The target is a DUF2958 domain-containing protein from Desulfovibrionaceae.

Target sequence: MTTKSKGLVPRMPRLYETEDTPADEKLIWAHFFFGDSHWYAAEFDGKDTFFGYAVLNGDMMNSEWGYFSLAELTELKVGPFVVCVEDGWRVREFKEVMSERHGGGWNG

Starting nanobody (VHH), numbered sequentially along the chain: EVQLVESGGGVVQPGGSLRLSCAASGFIFSSSAMYWYRQAAGIERELIAAINDDGYPEYVDSVKGRFTISRDNSENTMYLQMNSLRAEDTGLYYCARLEIRGGGIPRTSDIYHSWGQGTLVTVSS

Predicted complex (target, then binder):
């Protein structure tokens, strides 16, 4: 799988557009992953910066909302393996995504 | 403490098959991606396959179609099924866990490995 982001990012909310939406109800528009690390994007500035939820190293205890860079994701490599974008992503609320993919225990 | 123990190596003829195992402890296996590397004499270890926490596999081109990575979360064990073995597959096979250490989205240099001792695979006629 390769990183492809163009078709999804134009429809994603801009930074701060969902500030009045509770975290559990924010829509997740994209899922990036590398090994057991995951980035769930809720907002994008149209250029490089996402706001979303990061799970590093499968560590749900330290998972958190924050900002991450498209450029930095695209540069991460181990051998030939790179950050992938999940194909066929269905936009849905953060709570639903976390329950389906991580079984709960997220930080709001 | 992370512990990884490889087994299943041995001597086989070209075209043969072997199944390697990696028993893991000291971390939450079911939430972790796992990796196979190999090392031929005089060469640095090379990544050959990975499996993420959702069971999604990735392979380097040299083993794709011949090797299959899998996991059994109830047994905390990863496997590598190696088919159609060739002389160039000879080497010491390691399982590994990788951690991103550092803030945010780290560079490749922020990736740290935990290794097993390795299991030797020899493919010779």
């Amino acid at each position: 799988m390769t990183t492809k982001s163009k078709g999804l990012v134009p429809r994603m909310p801009r930074l701060y557009e969902t500030e009045d939406t509770p975290a559990d109800e924010k829509l997740i528009w994209a899922h990036f992953f590398f090994g057991d690390s995951h980035w769930y994007a809720a907002e994008f500035d149209g250029k490089d910066t996402f706001f979303g939820y990061a799970v590093l190293n499968g560590d749900m205890m330290n998972s958190e909302w924050g900002y991450f860079s498209l450029a930095e994701l695209t540069e991460l490599k181990v051998g030939p393996f790179v950050v992938c974008v999940e194909d066929g992503w269905r936009v849905r609320e953060f709570k639903e995504v976390m329950s389906e993919r991580h079984g709960g225990g997220w930080n709001g | 403490e992370v512990q990884l123990v490889e087994s299943g190596g041995g001597v086989v003829q070209p075209g043969g098959s072997l199944r390697l195992s990696c028993a893991a402890s000291g971390f939450i296996f079911s939430s972790s991606a796992m990796y196979w590397y190999r090392q031929a004499a005089g060469i640095e270890r090379e990544l050959i396959a990975a499996i993420n926490d959702d069971g999604y596999p990735e392979y380097v081109d040299s083993v794709k179609g011949r090797f299959t990575i899998s996991r059994d979360n109830s047994e905390n064990t990863m496997y590598l099924q190696m088919n159609s073995l060739r002389a160039e597959d000879t080497g010491l096979y390691y399982c590994a866990r990788l951690e991103i250490r550092g803030g945010g989205i780290p560079r490749t240099s922020d990736i740290y490995h935990s290794w097993g001792q390795g299991t030797l695979v020899t493919v010779s006629s």

All structures and binding outcomes described here are computed predictions, not measurements.

The first variant carries E99R, in CDR3, where the glutamate of the starting design only grazes target N57. The edit is predicted to make the nanobody bind no differently. The arginine rests more fully against N57, but neither this contact nor the reversal of charge appears to count for much. The starting design remains the baseline, the design on which each variant is built and against which it is compared until a better one replaces it.

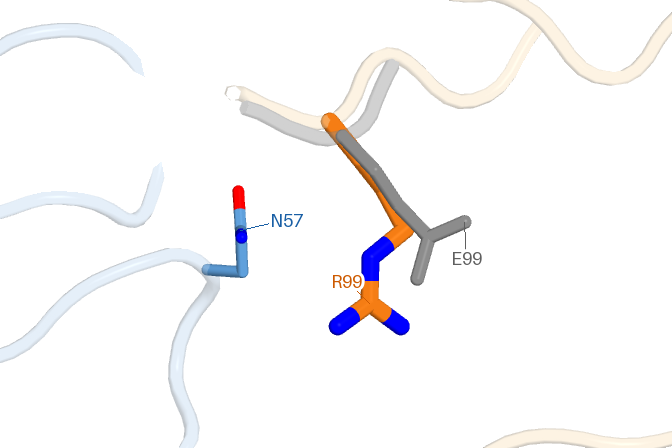
Close-up of E99R with target N57, showing the old side chain in gray, the new one in orange and the target in blue. Only one of the repeated predictions is pictured each time, with dashes for its possible hydrogen bonds; some don't hold up in repeat predictions, and the text doesn't count them.

D53Y, in CDR2, replaces an aspartate that lies against target D36 and forms a hydrogen bond with target H38. The predicted result is a large loss in affinity, and the edit is dropped. The variant cannot be placed reliably on the target, so its contacts are unknown. Plausibly the site needs a short hydrogen-bond acceptor and has little room for a ring.

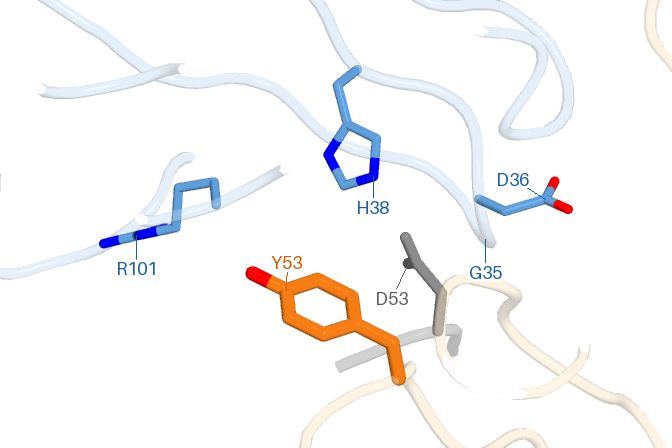
D53Y, shown with target G35, D36, H38 and R101.

G104A adds a methyl group to a CDR3 glycine that brushes target L56. When it is introduced, the modelled complex is about as tight as before. The alanine has no consistent partner on the target, and the loop seems not to depend on the flexibility of glycine here.

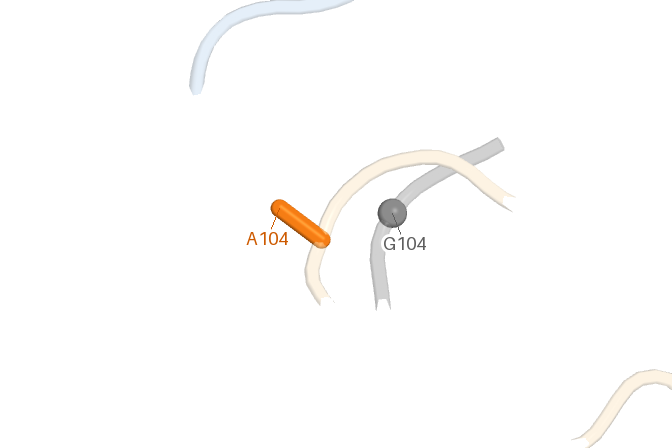
G104A, with no target residue near enough to be drawn.

In CDR1, S32F puts a large aromatic side chain in place of a serine that makes marginal contact with target D36. The edit is predicted to make the nanobody bind worse, and it is not kept. The phenylalanine presses against D36, so the contact itself grows. A nonpolar ring is a poor partner for a carboxylate, however, and may shield it from water without supplying a hydrogen bond in return.

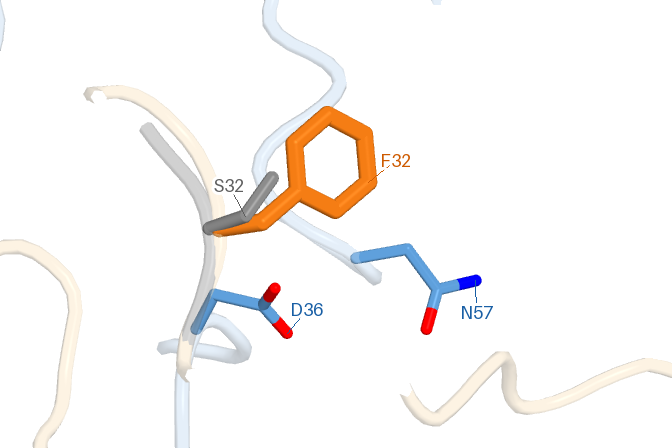
S32F, shown with target D36 and N57.

A33Y alters the next CDR1 residue, an alanine that sits against target G35 and D36 and bonds to D36 through its own backbone. The prediction points to a loss in affinity, so alanine stays. The tyrosine lies against target F34 and G35, and the nanobody shifts. In the new arrangement binder S32 forms a hydrogen bond and binder R97 a salt bridge with target D36, and binder Y35 meets target F81, while binder T108 loses its bond to the backbone of target K77. The ring probably displaces a close fit that the new contacts cannot make up for.

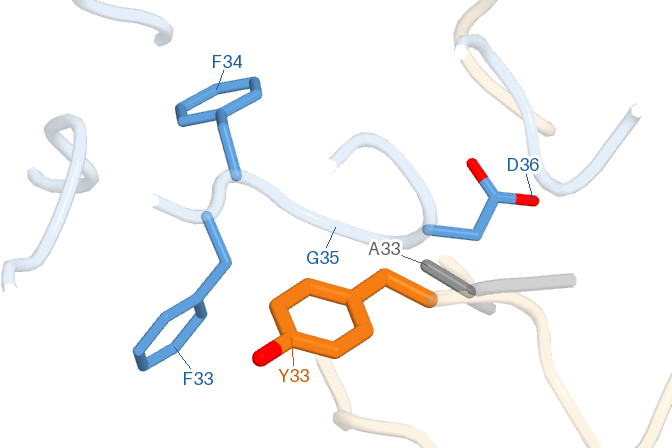
A33Y, shown with target F33, F34, G35 and D36.

E58Q exchanges a carboxylate for an amide in CDR2, where the glutamate rests on target F81. When it is introduced, the complex is predicted to be tighter. The glutamine rests on the same ring, so the contacts alone do not explain the gain. A likely reason is that a neutral side chain costs less to withdraw from water beside a hydrophobic residue. E58Q is carried forward in the new baseline.

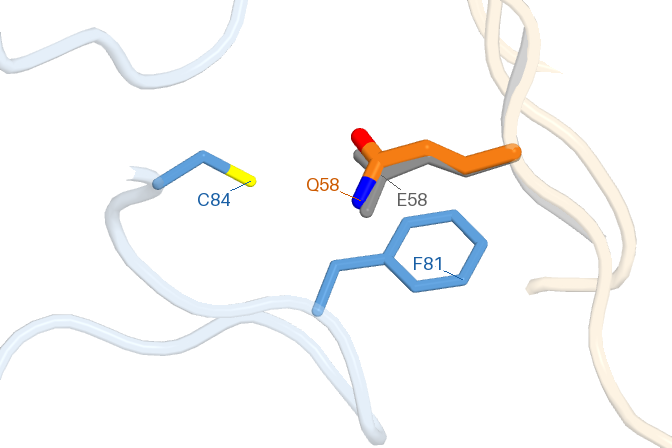
E58Q, shown with target F81 and C84.

D53H returns to the CDR2 aspartate that contacts target D36 and bonds to target H38. The edit is predicted to make the nanobody bind far worse, and it is discarded. No dependable arrangement of the complex emerges. Histidine, like tyrosine, can form hydrogen bonds but is bulkier than aspartate and lacks its negative charge, which suggests that size, charge or both matter at this position.

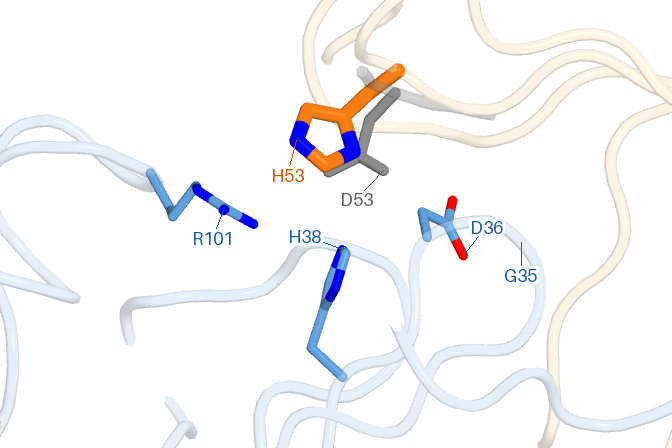
The D53H variant laid onto the earlier design's pose, with target G35, D36, H38 and R101.

G104R places a long, positively charged side chain on a CDR3 glycine that has no persistent target contact in the current baseline. The expected effect on affinity is negligible. The arginine reaches target A54 and G66 and forms a salt bridge with target E64. The cost of ordering and desolvating it may cancel what these contacts offer, and the baseline is unchanged.

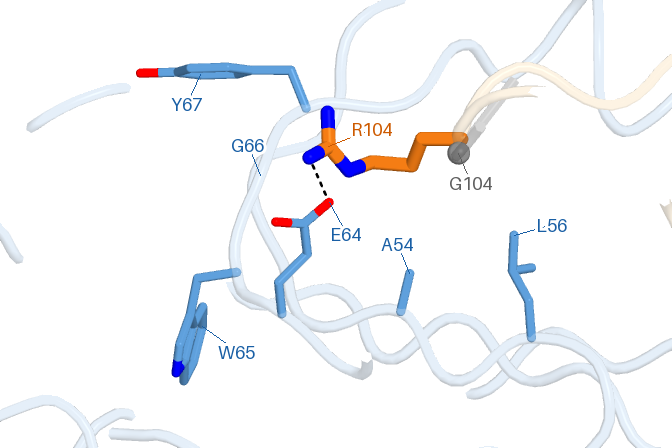
G104R, shown with target A54, L56, E64, W65, G66 and Y67.

I100M changes a CDR3 isoleucine whose backbone forms a hydrogen bond with target N57. With methionine in place, the modelled complex is neither tighter nor weaker. The backbone bond survives, and the side chain lies among target F34, S37, W39 and L76. The shared backbone bond may be what matters most, since the extra contacts bring no evident benefit. Isoleucine is retained.

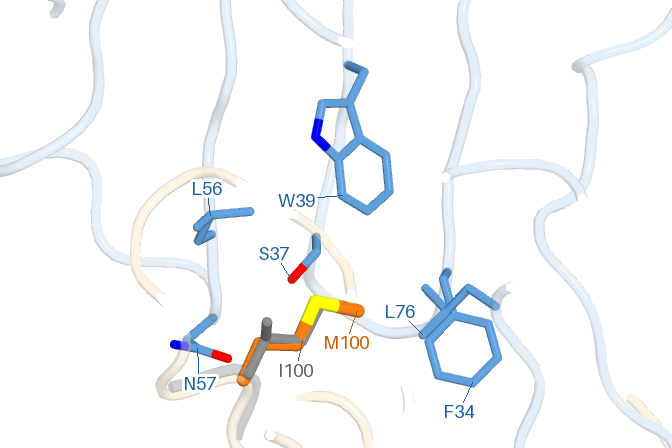
I100M, shown with target F34, S37, W39, L56, N57 and L76.

P57I replaces a CDR2 proline that makes no sustained contact with the target. The prediction indicates a large gain in affinity. The isoleucine does not engage the target either, but binder N52 gains a hydrogen bond to the backbone of target G35, and binder Y56 now reaches target C84. The effect therefore seems indirect: proline restricts the backbone, and replacing it may let CDR2 settle more closely on the target. P57I joins E58Q in the baseline.

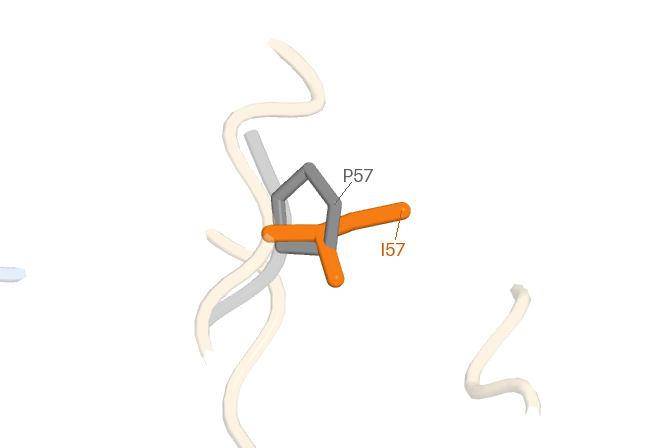
P57I, with no target residue close enough to appear.

G103V introduces a branched side chain at a CDR3 glycine that lightly touches target L56. The edit is predicted to leave binding much as it is. The valine finds no regular partner, consistent with a position at the margin of the interface.

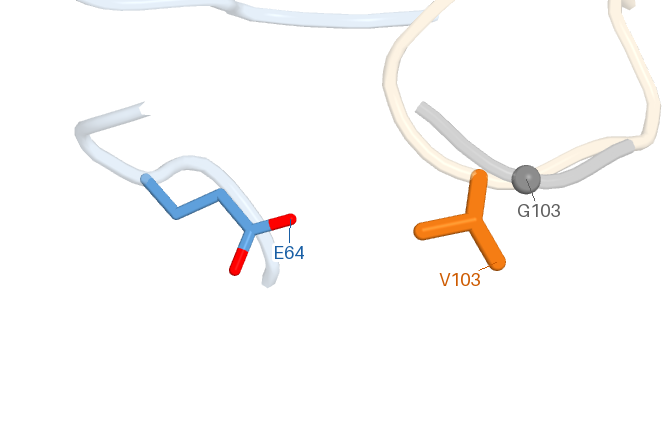
G103V, shown with target E64.

I105Y, also in CDR3, replaces an isoleucine that leans on target E72. When it is introduced, the computed strength of the complex hardly changes. The tyrosine only skims target Y67, F68 and E72, apparently trading a firmer contact for looser ones of similar worth.

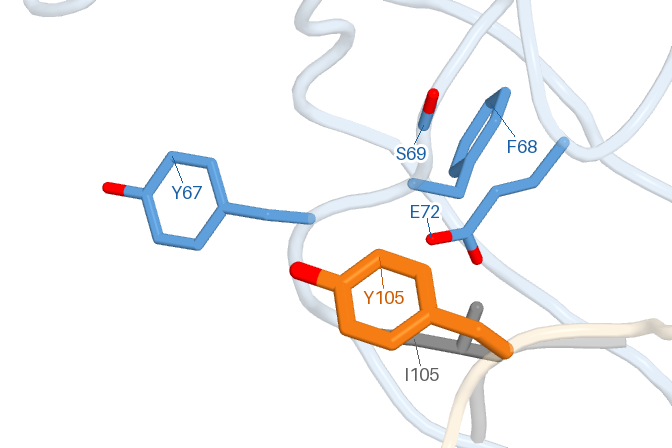
I105Y, shown with target Y67, F68, S69 and E72.

T108S removes a methyl group from the CDR3 threonine that, in this baseline, forms hydrogen bonds with the backbone of target E75 and K77. The nanobody is predicted to bind no differently. Serine keeps the bond to K77 but not the one to E75, which suggests that the latter is dispensable.

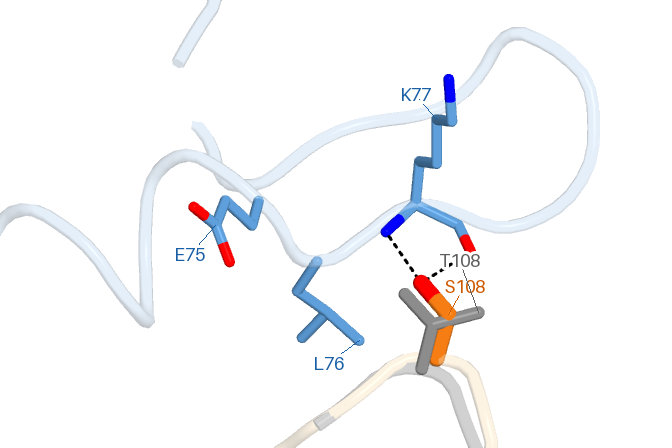
T108S, shown with target E75, L76 and K77.

L98I moves the branch point of a CDR3 leucine that sits against target V78. The prediction shows no real difference in affinity. The isoleucine makes only glancing contact with target D36, N57 and V78, and binder I105 loses its contact with target E72. The contacts do not explain why this looser fit carries no clear penalty.

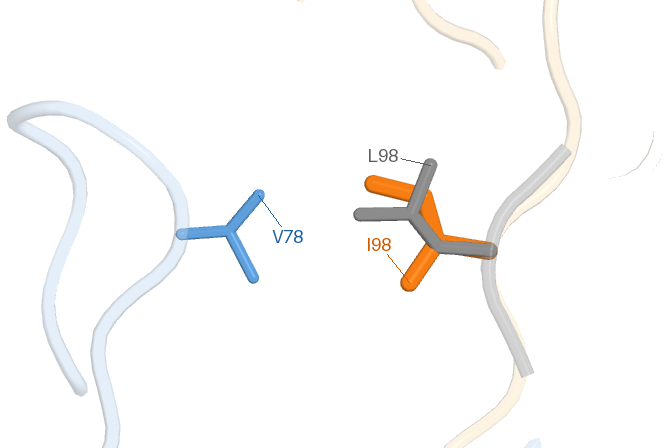
L98I, shown with target V78.

Y59M replaces a CDR2 tyrosine that is just within reach of target F81. When it is introduced, the modelled complex is as tight as the baseline. The methionine touches F81 just as faintly, so the aromatic ring probably contributes little at this position.

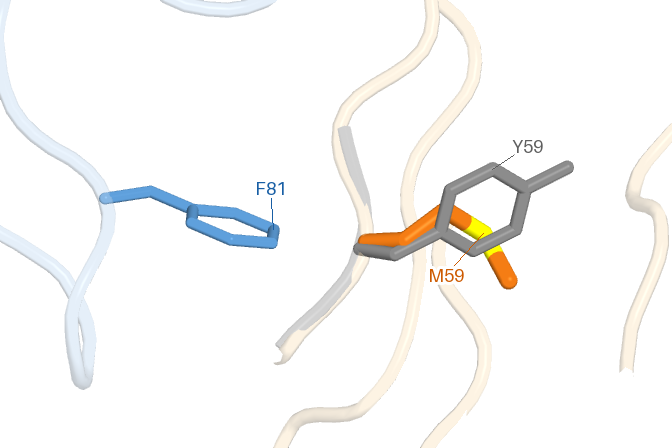
Y59M, shown with target F81.

A50M lengthens a CDR2 alanine that lies directly against target F81. The edit is predicted to make the nanobody bind neither better nor worse. The methionine keeps the contact with F81, while binder I111 parts from target V78. The added bulk seems to be accommodated, perhaps with a small adjustment that offsets any benefit.

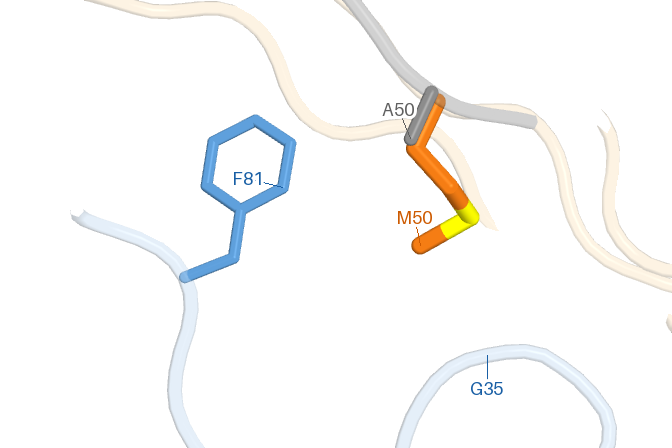
A50M, shown with target G35 and F81.

G103A puts a small side chain on the CDR3 glycine that grazes target L56. No appreciable change in affinity is predicted. Like valine, alanine has no lasting contact with the target, and the two variants together imply that glycine is not required here.

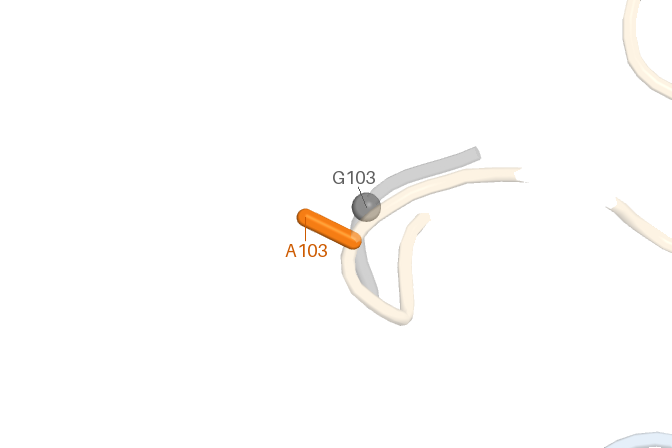
G103A, with no target residue within drawing distance.

I105V shortens the CDR3 isoleucine that contacts target E72. With this edit, the complex is predicted to be about equally tight. The valine still meets E72, although binder T108 loses its bond to the backbone of target E75. As both valine and tyrosine are tolerated, the position appears to place little constraint on size.

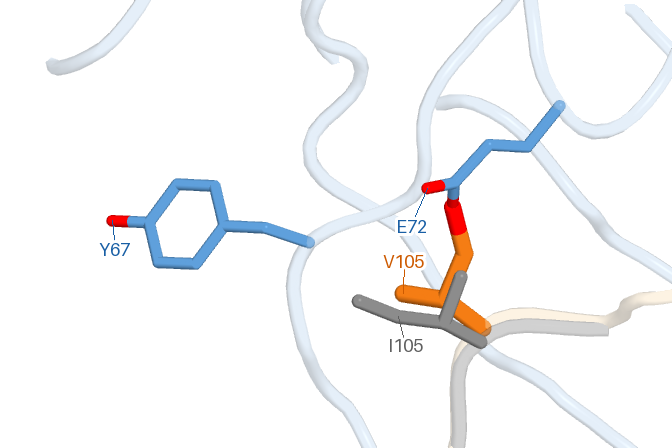
I105V, shown with target Y67 and E72.

R97Q removes a positive charge at the base of CDR3, where the arginine has only slight contact with target N57. The edit is predicted to make no difference to binding. The glutamine has no stable contact with the target, and binder I111 no longer rests on target V78. In this arrangement of the complex, the arginine probably adds little to the interface.

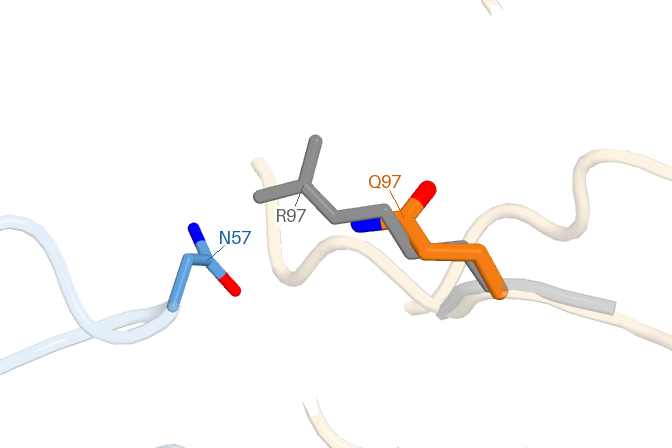
R97Q, shown with target N57.

The best design of the series is E58Q+P57I, with no other edit carried forward. It is predicted to bind far better than the starting design, and its interface is modelled with confidence.

Final sequence: EVQLVESGGGVVQPGGSLRLSCAASGFIFSSSAMYWYRQAAGIERELIAAINDDGYIQYVDSVKGRFTISRDNSENTMYLQMNSLRAEDTGLYYCARLEIRGGGIPRTSDIYHSWGQGTLVTVSS

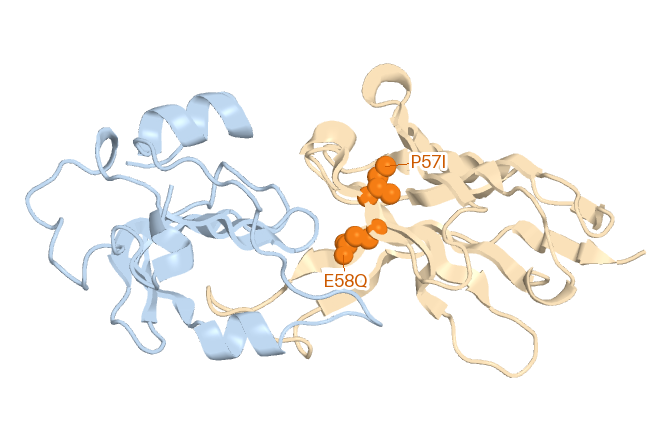
The whole final complex, with the target in pale blue, the binder in pale orange and the side chains changed by E58Q+P57I as orange spheres.

The predictions favor a binder that fits closely around the target loop at G35 and D36, using small or short polar side chains. Binder A33 lies against this loop and bonds to it through its backbone, binder N52 bonds to the backbone of target G35, and binder D53 pairs with target H38. This is the least forgiving region tested. Rings at binder positions 32 and 33 weaken predicted binding, and rings at position 53 weaken it greatly, so serine, alanine and aspartate respectively are preferred.

The hydrophobic stretch at target V78, P80 and F81 is covered by binder A50, Q58 and L98, together with framework residues L47 and V60. Here the predictions favor uncharged side chains, with glutamine preferred to glutamate at position 58 and no advantage from more bulk at position 50. Next to this patch they favor isoleucine over proline at binder position 57, apparently because it helps to seat the neighbouring residues, including binder Y56 against target F33 and C84.

CDR3 completes the interface. Binder E99 and I100 meet target N57, the latter through a backbone hydrogen bond, and the hydroxyl-bearing residue at binder position 108 bonds to the backbone of target K77. The nonpolar binder residues I100, P106 and I111 between them cover target W39, L76 and V78. Every edit tried in this loop leaves predicted binding about the same, even those that add a salt bridge or broader contact. What the predictions favor, then, is a well-seated CDR2 with aspartate facing target H38, a neutral surface over target F81, and no added bulk against target G35 and D36.